# Side-chain swaps in a nanobody against L-methionine sulfoximine/L-methionine sulfone acetyltransferase

The target was L-methionine sulfoximine/L-methionine sulfone acetyltransferase: MSYEIRDALHTDVPGILDIYNDAVLNTTAIWNETPVDLDNRQAWFEARAQQGYPILVAVDETGVLGYASFGDWRPFEGFRLTVEHSVYVRSDQRGKGLGPVLMAALVERARGCGKHVMVAAIERGNAASVRLHERLGFVVTGQMPQVGVKFGRWLDLTFMQLVLNPGAEPT

The starting nanobody, numbered sequentially: QLQLVESGGGLVQAGGSMRLSCAASGFRSFTPHGWHRQAPGKQRELVAKIAGLRTSYDDSVKGRFTISRDNTKNTVYLQMNSLKVEDTAVYYCAAYHESIIVDAVYWGQGTQVTVSS

Here is the predicted structure of the unmutated complex.
Amino acid sequence: MSYEIRDALHTDVPGILDIYNDAVLNTTAIWNETPVDLDNRQAWFEARAQQGYPILVAVDETGVLGYASFGDWRPFEGFRLTVEHSVYVRSDQRGKGLGPVLMAALVERARGCGKHVMVAAIERGNAASVRLHERLGFVVTGQMPQVGVKFGRWLDLTFMQLVLNPGAEPT
Amino acid sequence: QLQLVESGGGLVQAGGSMRLSCAASGFRSFTPHGWHRQAPGKQRELVAKIAGLRTSYDDSVKGRFTISRDNTKNTVYLQMNSLKVEDTAVYYCAAYHESIIVDAVYWGQGTQVTVSS
């Protein structure tokens, strides 16, 4: 399959919205249950740009096939060097290797931004996501059973992290 | 200490102007913020929001209110012009954090705005 990985443009935001809302409505990747509108994702796009944080898209002639991004782990100054990230693949494009490609590119961009830690928050039953992150060097650092609810069921949370620059002093 | 502290409220005559401030101590620059208000006997409602370069407003305040921020002071402002009696409310500063799993909202304590006729 022929596709391009690049930084997102404003014109990609409608495609990103569709992928985001599919995750909200149909998966346990996002535990919020209410889909958002275009203004919400446009504001998110602008906020990432203002922070200097990239949004990566995989695109072809059909539009956005997937995207990956990171934001602050917590919105507090003490966590300024720690980000959480997500990768989403359009439902008809899953299982075709886009996730690993997007994630590998995103990890390098986080290094370029001077970040020290990337945190993944993964619903425990998503073994594919856990394996993807393990292959990229993430390690499991926490398990939190029954901390979430979606679809009328308890959800367990797995935390994984990657230390981007081992031995570096904080800046 | 991590907190949102509103100031600038008080009594103002209809048609007047007032500026609210929200000091966002301990929050990262560029964290999305908003102003909400709660009139007596009513639900808290979103008034204005700033995220990235975007601002948005409830229809009842468009053209009269302006949200802005000063990232060097980590402070968010709400400039309120052409005030009406129905703008009387407690005004709350909010900070929004999008987590991959669940979003969070952080609230200030609120500041009273009273518009007299």

All structures and binding effects were computed rather than measured, and may be mistaken.

## Ile101Leu and Val102Gly

Compared with the start, the binder carrying leucine in place of Ile101 and glycine in place of Val102 showed a predicted gain in affinity. In CDR3, Leu101 lost a backbone hydrogen bond to target Trp31 but extended its packing from Trp31 and Leu157 to Ala121 and Phe159, perhaps fitting that hydrophobic patch better. Position 102 made little contact either way. This mutant became the working design.

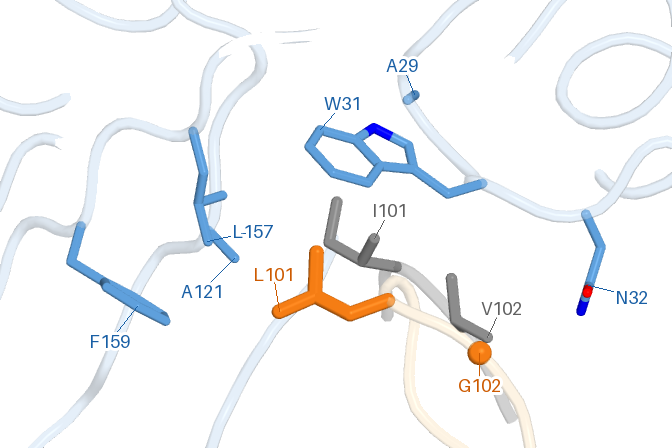
Ile101Leu and Val102Gly, old side chains gray and new ones orange, with target Trp31, Ala121, Leu157 and Phe159 in blue. Here and below, any dashes link polar atoms that lie close in one sampled model; some don't hold up in repeat predictions, and the text doesn't count them.

## Glu98Asp and Ser99His

With aspartate in place of Glu98 and histidine in place of Ser99, the modelled interaction was strongly disfavoured. The shorter acid kept the salt bridge to target Arg41, but His99 merely rested against target Glu84, where serine had hydrogen-bonded. Binder Leu101 also lost target Phe159, suggesting that CDR3 had shifted.

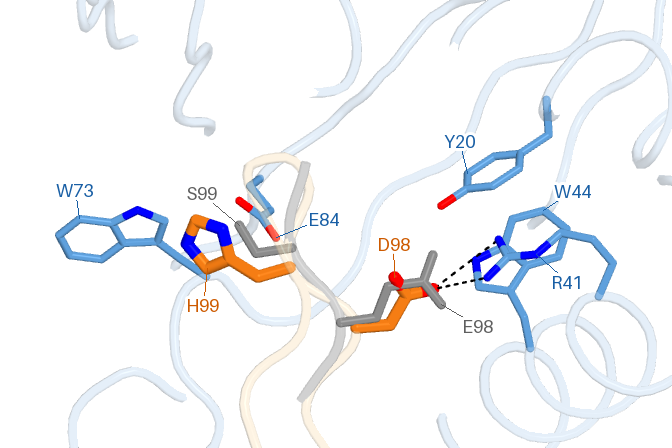
Glu98Asp and Ser99His with target Arg41 and Glu84.

## His33Met and Ile100Glu

Per the model, methionine in place of His33 and glutamate in place of Ile100 probably boosted affinity. Glu100 gave up packing against target Ala121 and hydrogen-bonded to target Ser86 and Tyr88, which may have outweighed repulsion from nearby Glu84. Position 33, in CDR1, had no stable contact before or after, though an indirect contribution remained possible. Both swaps were kept.

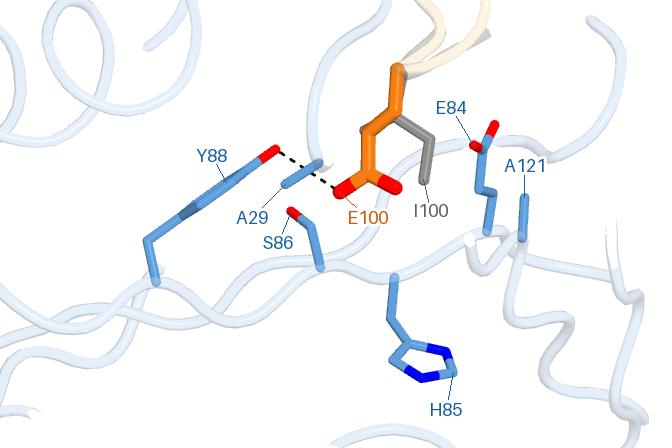
Ile100Glu with target Glu84, Ser86 and Tyr88.

## Arg28Ser and Phe30Asp

Against the working design, the mutant with serine in place of Arg28 and aspartate in place of Phe30 showed a large predicted loss of affinity. In CDR1, Arg28 had formed salt bridges with target Asp72 and Glu77, while Phe30 lay against target Gln50 and Gln51. The mutant could not be placed reliably, so its contacts were unknown.

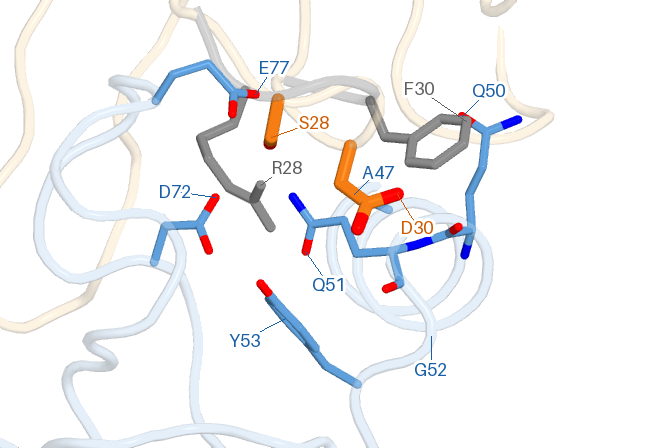
Arg28Ser and Phe30Asp laid onto the earlier pose, with target Gln50, Gln51, Asp72 and Glu77.

## Phe30Thr and Ala51Ser

With threonine in place of Phe30 and serine in place of Ala51, binding was predicted to be disfavoured. The old residues had packed along a target helix, Phe30 on Gln50 and Gln51, and CDR2's Ala51 on Ala43. Their polar replacements only grazed the target, so lost packing was a plausible cause.

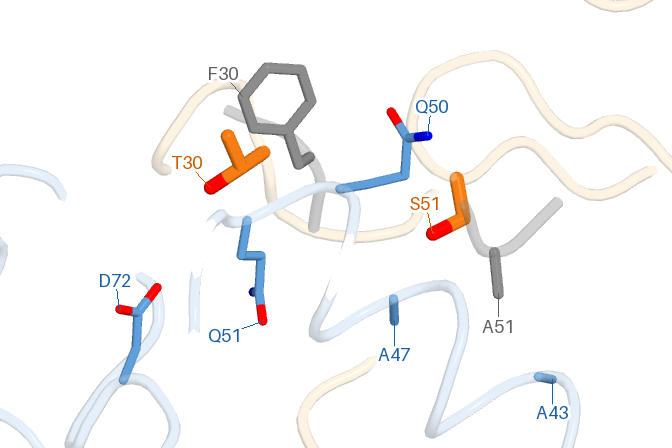
Phe30Thr and Ala51Ser with target Ala43, Gln50 and Gln51.

## Leu53Gly and Arg54His

Glycine in place of Leu53 and histidine in place of Arg54 probably raised affinity, according to the model. In CDR2, His54 preserved the packing on target Gln42, Ala43 and Glu46, trading a salt bridge with Asp39 for a hydrogen bond. Binder position 53 stayed peripheral. These contacts did not explain the gain, but both swaps joined the working design.

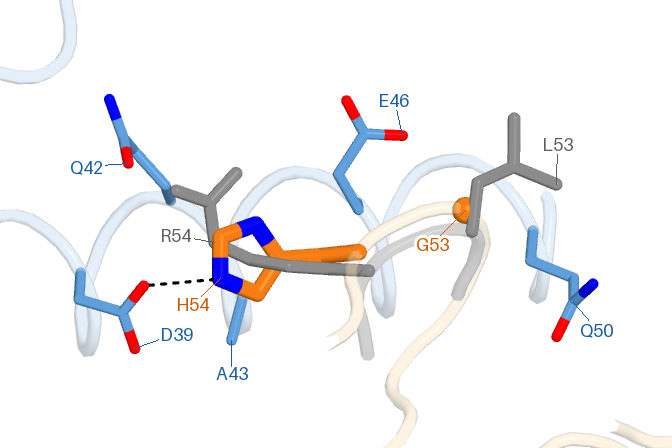
Leu53Gly and Arg54His with target Asp39, Gln42, Ala43 and Glu46.

## Arg28Thr and His54Arg

Relative to the working design, threonine in place of Arg28 and arginine in place of His54 brought a steep fall in predicted affinity. No dependable pose emerged. Earlier designs had accommodated Arg54, so suspicion fell mainly on losing Arg28, with its salt bridges and hydrogen bond to target Tyr53.

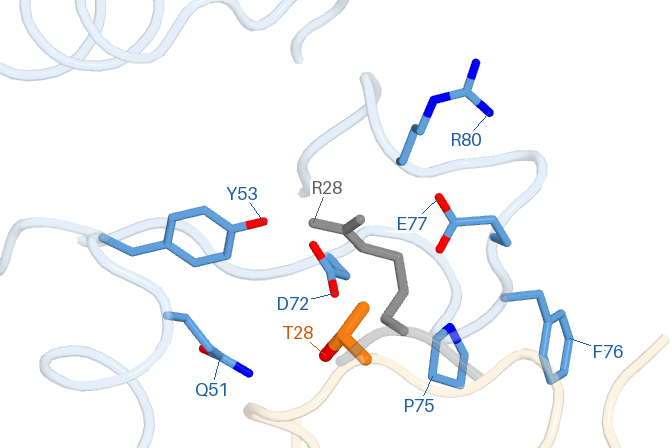
Arg28Thr laid onto the earlier pose, with target Tyr53, Asp72 and Glu77.

## Glu100Phe and Tyr106Asn

With phenylalanine in place of Glu100 and asparagine in place of Tyr106, the computed interaction was heavily disfavoured. Phe100 packed against target Glu84, His85 and Ser86 but lacked glutamate's hydrogen bond to Tyr88. Further along CDR3, Asn106 lost tyrosine's contact with target Pro75 and Phe76. Either swap could have been responsible.

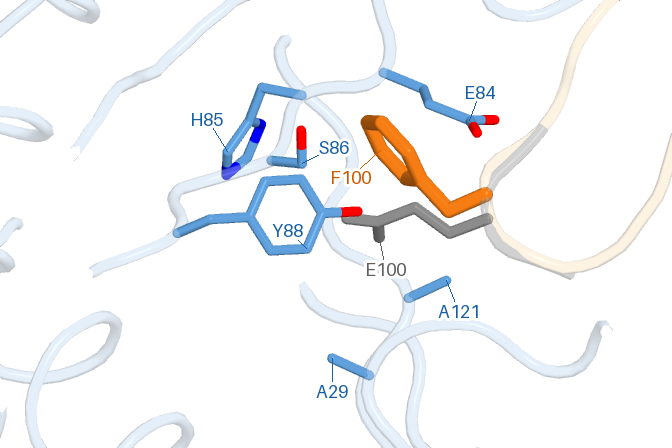
Glu100Phe with target Glu84, His85, Ser86 and Tyr88.

## Arg28Leu and Glu100Asn

In the model, leucine in place of Arg28 and asparagine in place of Glu100 probably lowered affinity sharply. Leucine could not supply arginine's salt bridges, but the binder's placement was too uncertain to say whether Asn100 retained any of glutamate's bonds.

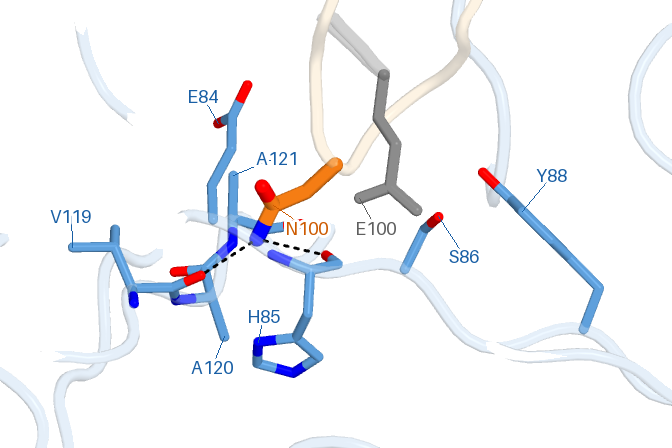
Glu100Asn with target Glu84, Ser86 and Tyr88.

## Phe30Thr and Ser56Phe

The binder carrying threonine in place of Phe30 and phenylalanine in place of Ser56 had far lower predicted affinity than the working design. Thr30 held target Gln50 but not Gln51, and Phe56 found no lasting partner where serine had brushed target Asp39. Nearby in CDR2, Ala51 lost target Ala43 and His54 lost its bond to Asp39, suggesting a looser seat on the helix.

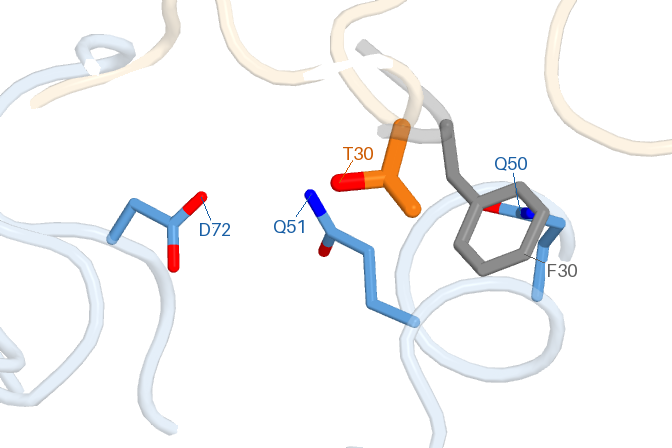
Phe30Thr with target Gln50, Gln51 and Asp72.

## Phe30Thr and His54Arg

With threonine in place of Phe30 and arginine in place of His54, binding was expected to be much less favourable. Thr30 scarcely reached the target. Arg54 formed a salt bridge with target Glu46 but gave up histidine's contacts with Asp39, Gln42 and Ala43. One new charge pair apparently could not replace broad contact along the helix.

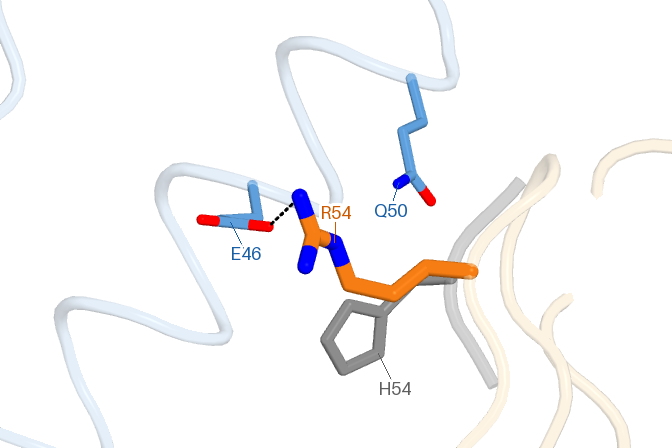
His54Arg with target Glu46 and Gln50, the old binder laid onto the new pose.

## Thr31Leu and His54Asn

By the model's estimate, leucine in place of Thr31 and asparagine in place of His54 probably cut affinity severely. Leu31 packed against target Pro75, which threonine had only skimmed, but of histidine's target partners the smaller Asn54 retained just Ala43. Binder Arg28 also lost its salt bridge to target Glu77, so the cost may have been spread across loops.

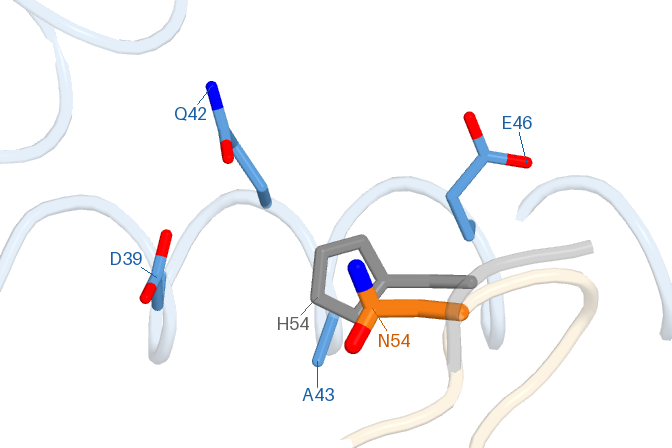
His54Asn with target Asp39, Gln42, Ala43 and Glu46.

## Phe27Glu and Asp103Glu

Next to the working design, the mutant with glutamate in place of both Phe27 and Asp103 showed a large computed loss of affinity. Glu103 bonded to aspartate's partner, target Asn32, through its backbone and also reached Asn40. Glu27, however, lost the aromatic packing on target Phe76, and binder Gly26 and Arg28 lost hydrogen bonds to target Glu77 and Tyr53. The added charge may have unsettled CDR1.

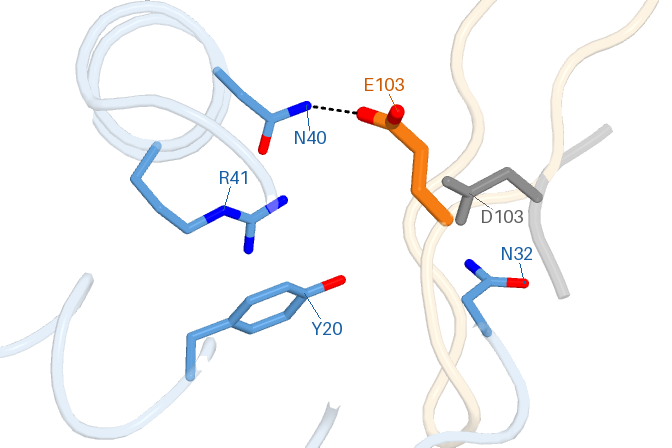
Asp103Glu with target Asn32 and Asn40.

## Arg28Lys and Phe30Thr

With lysine in place of Arg28 and threonine in place of Phe30, the predicted interaction was strongly disfavoured. Lys28 kept target Tyr53, Asp72 and Pro75 but lost Phe76, Glu77 and Arg80, hinting that charge alone could not replace arginine's broad guanidinium group. Thr30 retained both target glutamines here, yet every mutant containing it had fared worse, so it may have shared the blame.

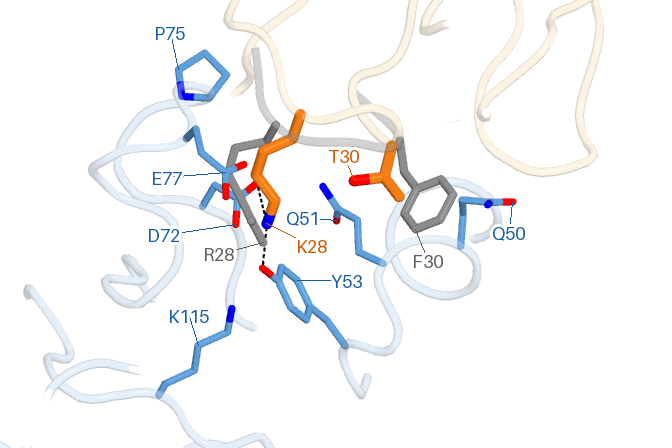
Arg28Lys and Phe30Thr with target Gln50, Tyr53, Asp72 and Glu77.

## Thr31Asp and Gly102Arg

Per the model, aspartate in place of Thr31 and arginine in place of Gly102 probably reduced affinity greatly. The original residues had only brushed target Pro75 and Asn32, respectively, and the mutant had no trustworthy pose, leaving the result unexplained.

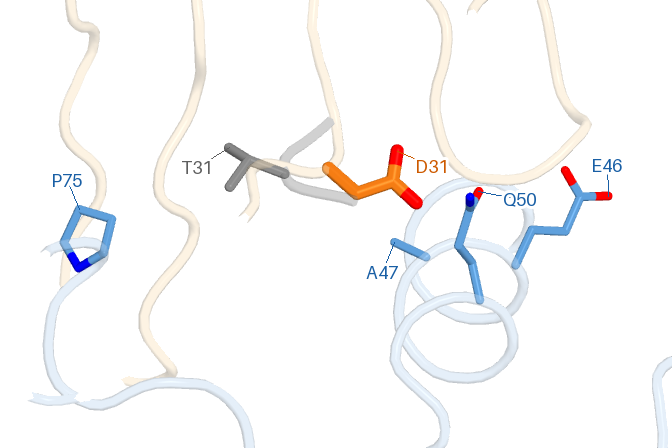
Thr31Asp with target Glu46, Gln50 and Pro75.

## Glu98Arg and Leu101Met

Compared with the working design, the binder carrying arginine in place of Glu98 and methionine in place of Leu101 showed a large drop in predicted affinity. Arg98 put a positive charge beside target Arg41, likely turning a salt bridge into repulsion. Met101 kept most of leucine's packing but missed target Phe159.

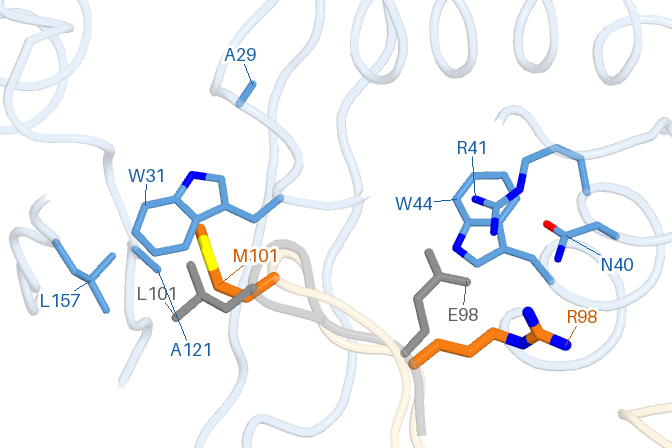
Glu98Arg and Leu101Met with target Trp31, Arg41 and Leu157.

## The final design

The best design carried Met33, Gly53, His54, Glu100, Leu101 and Gly102, and was predicted to bind far better than the start, with a confidently modelled interface.

Its sequence: QLQLVESGGGLVQAGGSMRLSCAASGFRSFTPMGWHRQAPGKQRELVAKIAGGHTSYDDSVKGRFTISRDNTKNTVYLQMNSLKVEDTAVYYCAAYHESELGDAVYWGQGTQVTVSS

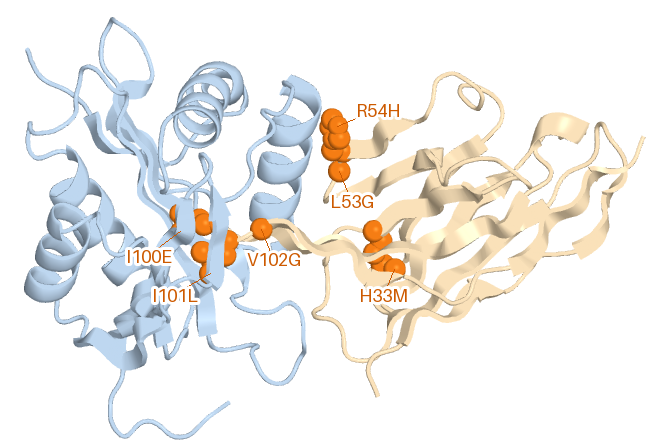
The final complex, target pale blue and binder pale orange, with side chains that differ from the start as orange spheres.

## What this target wants from a binder

In CDR1, the predictions favoured arginine at 28, bridging target Asp72 and Glu77, flanked by phenylalanines at 27 and 30. In CDR2, they favoured Ala51 and His54 against the target helix, alongside Gly53.

In CDR3, they favoured glutamate at 98 for target Arg41, serine at 99 for Glu84, glutamate at 100 for Ser86 and Tyr88, and leucine at 101 for the hydrophobic patch around Phe159. Binder Gly102 and Asp103 lay by target Asn32, and the aromatic Tyr106 covered target Pro75 and Phe76.

The predictions argued against replacing the binder's Arg28, even with lysine, exchanging its interface aromatics for polar residues, or facing target Arg41 with a positive charge. Because the swaps came in pairs, each single-position preference remained an inference.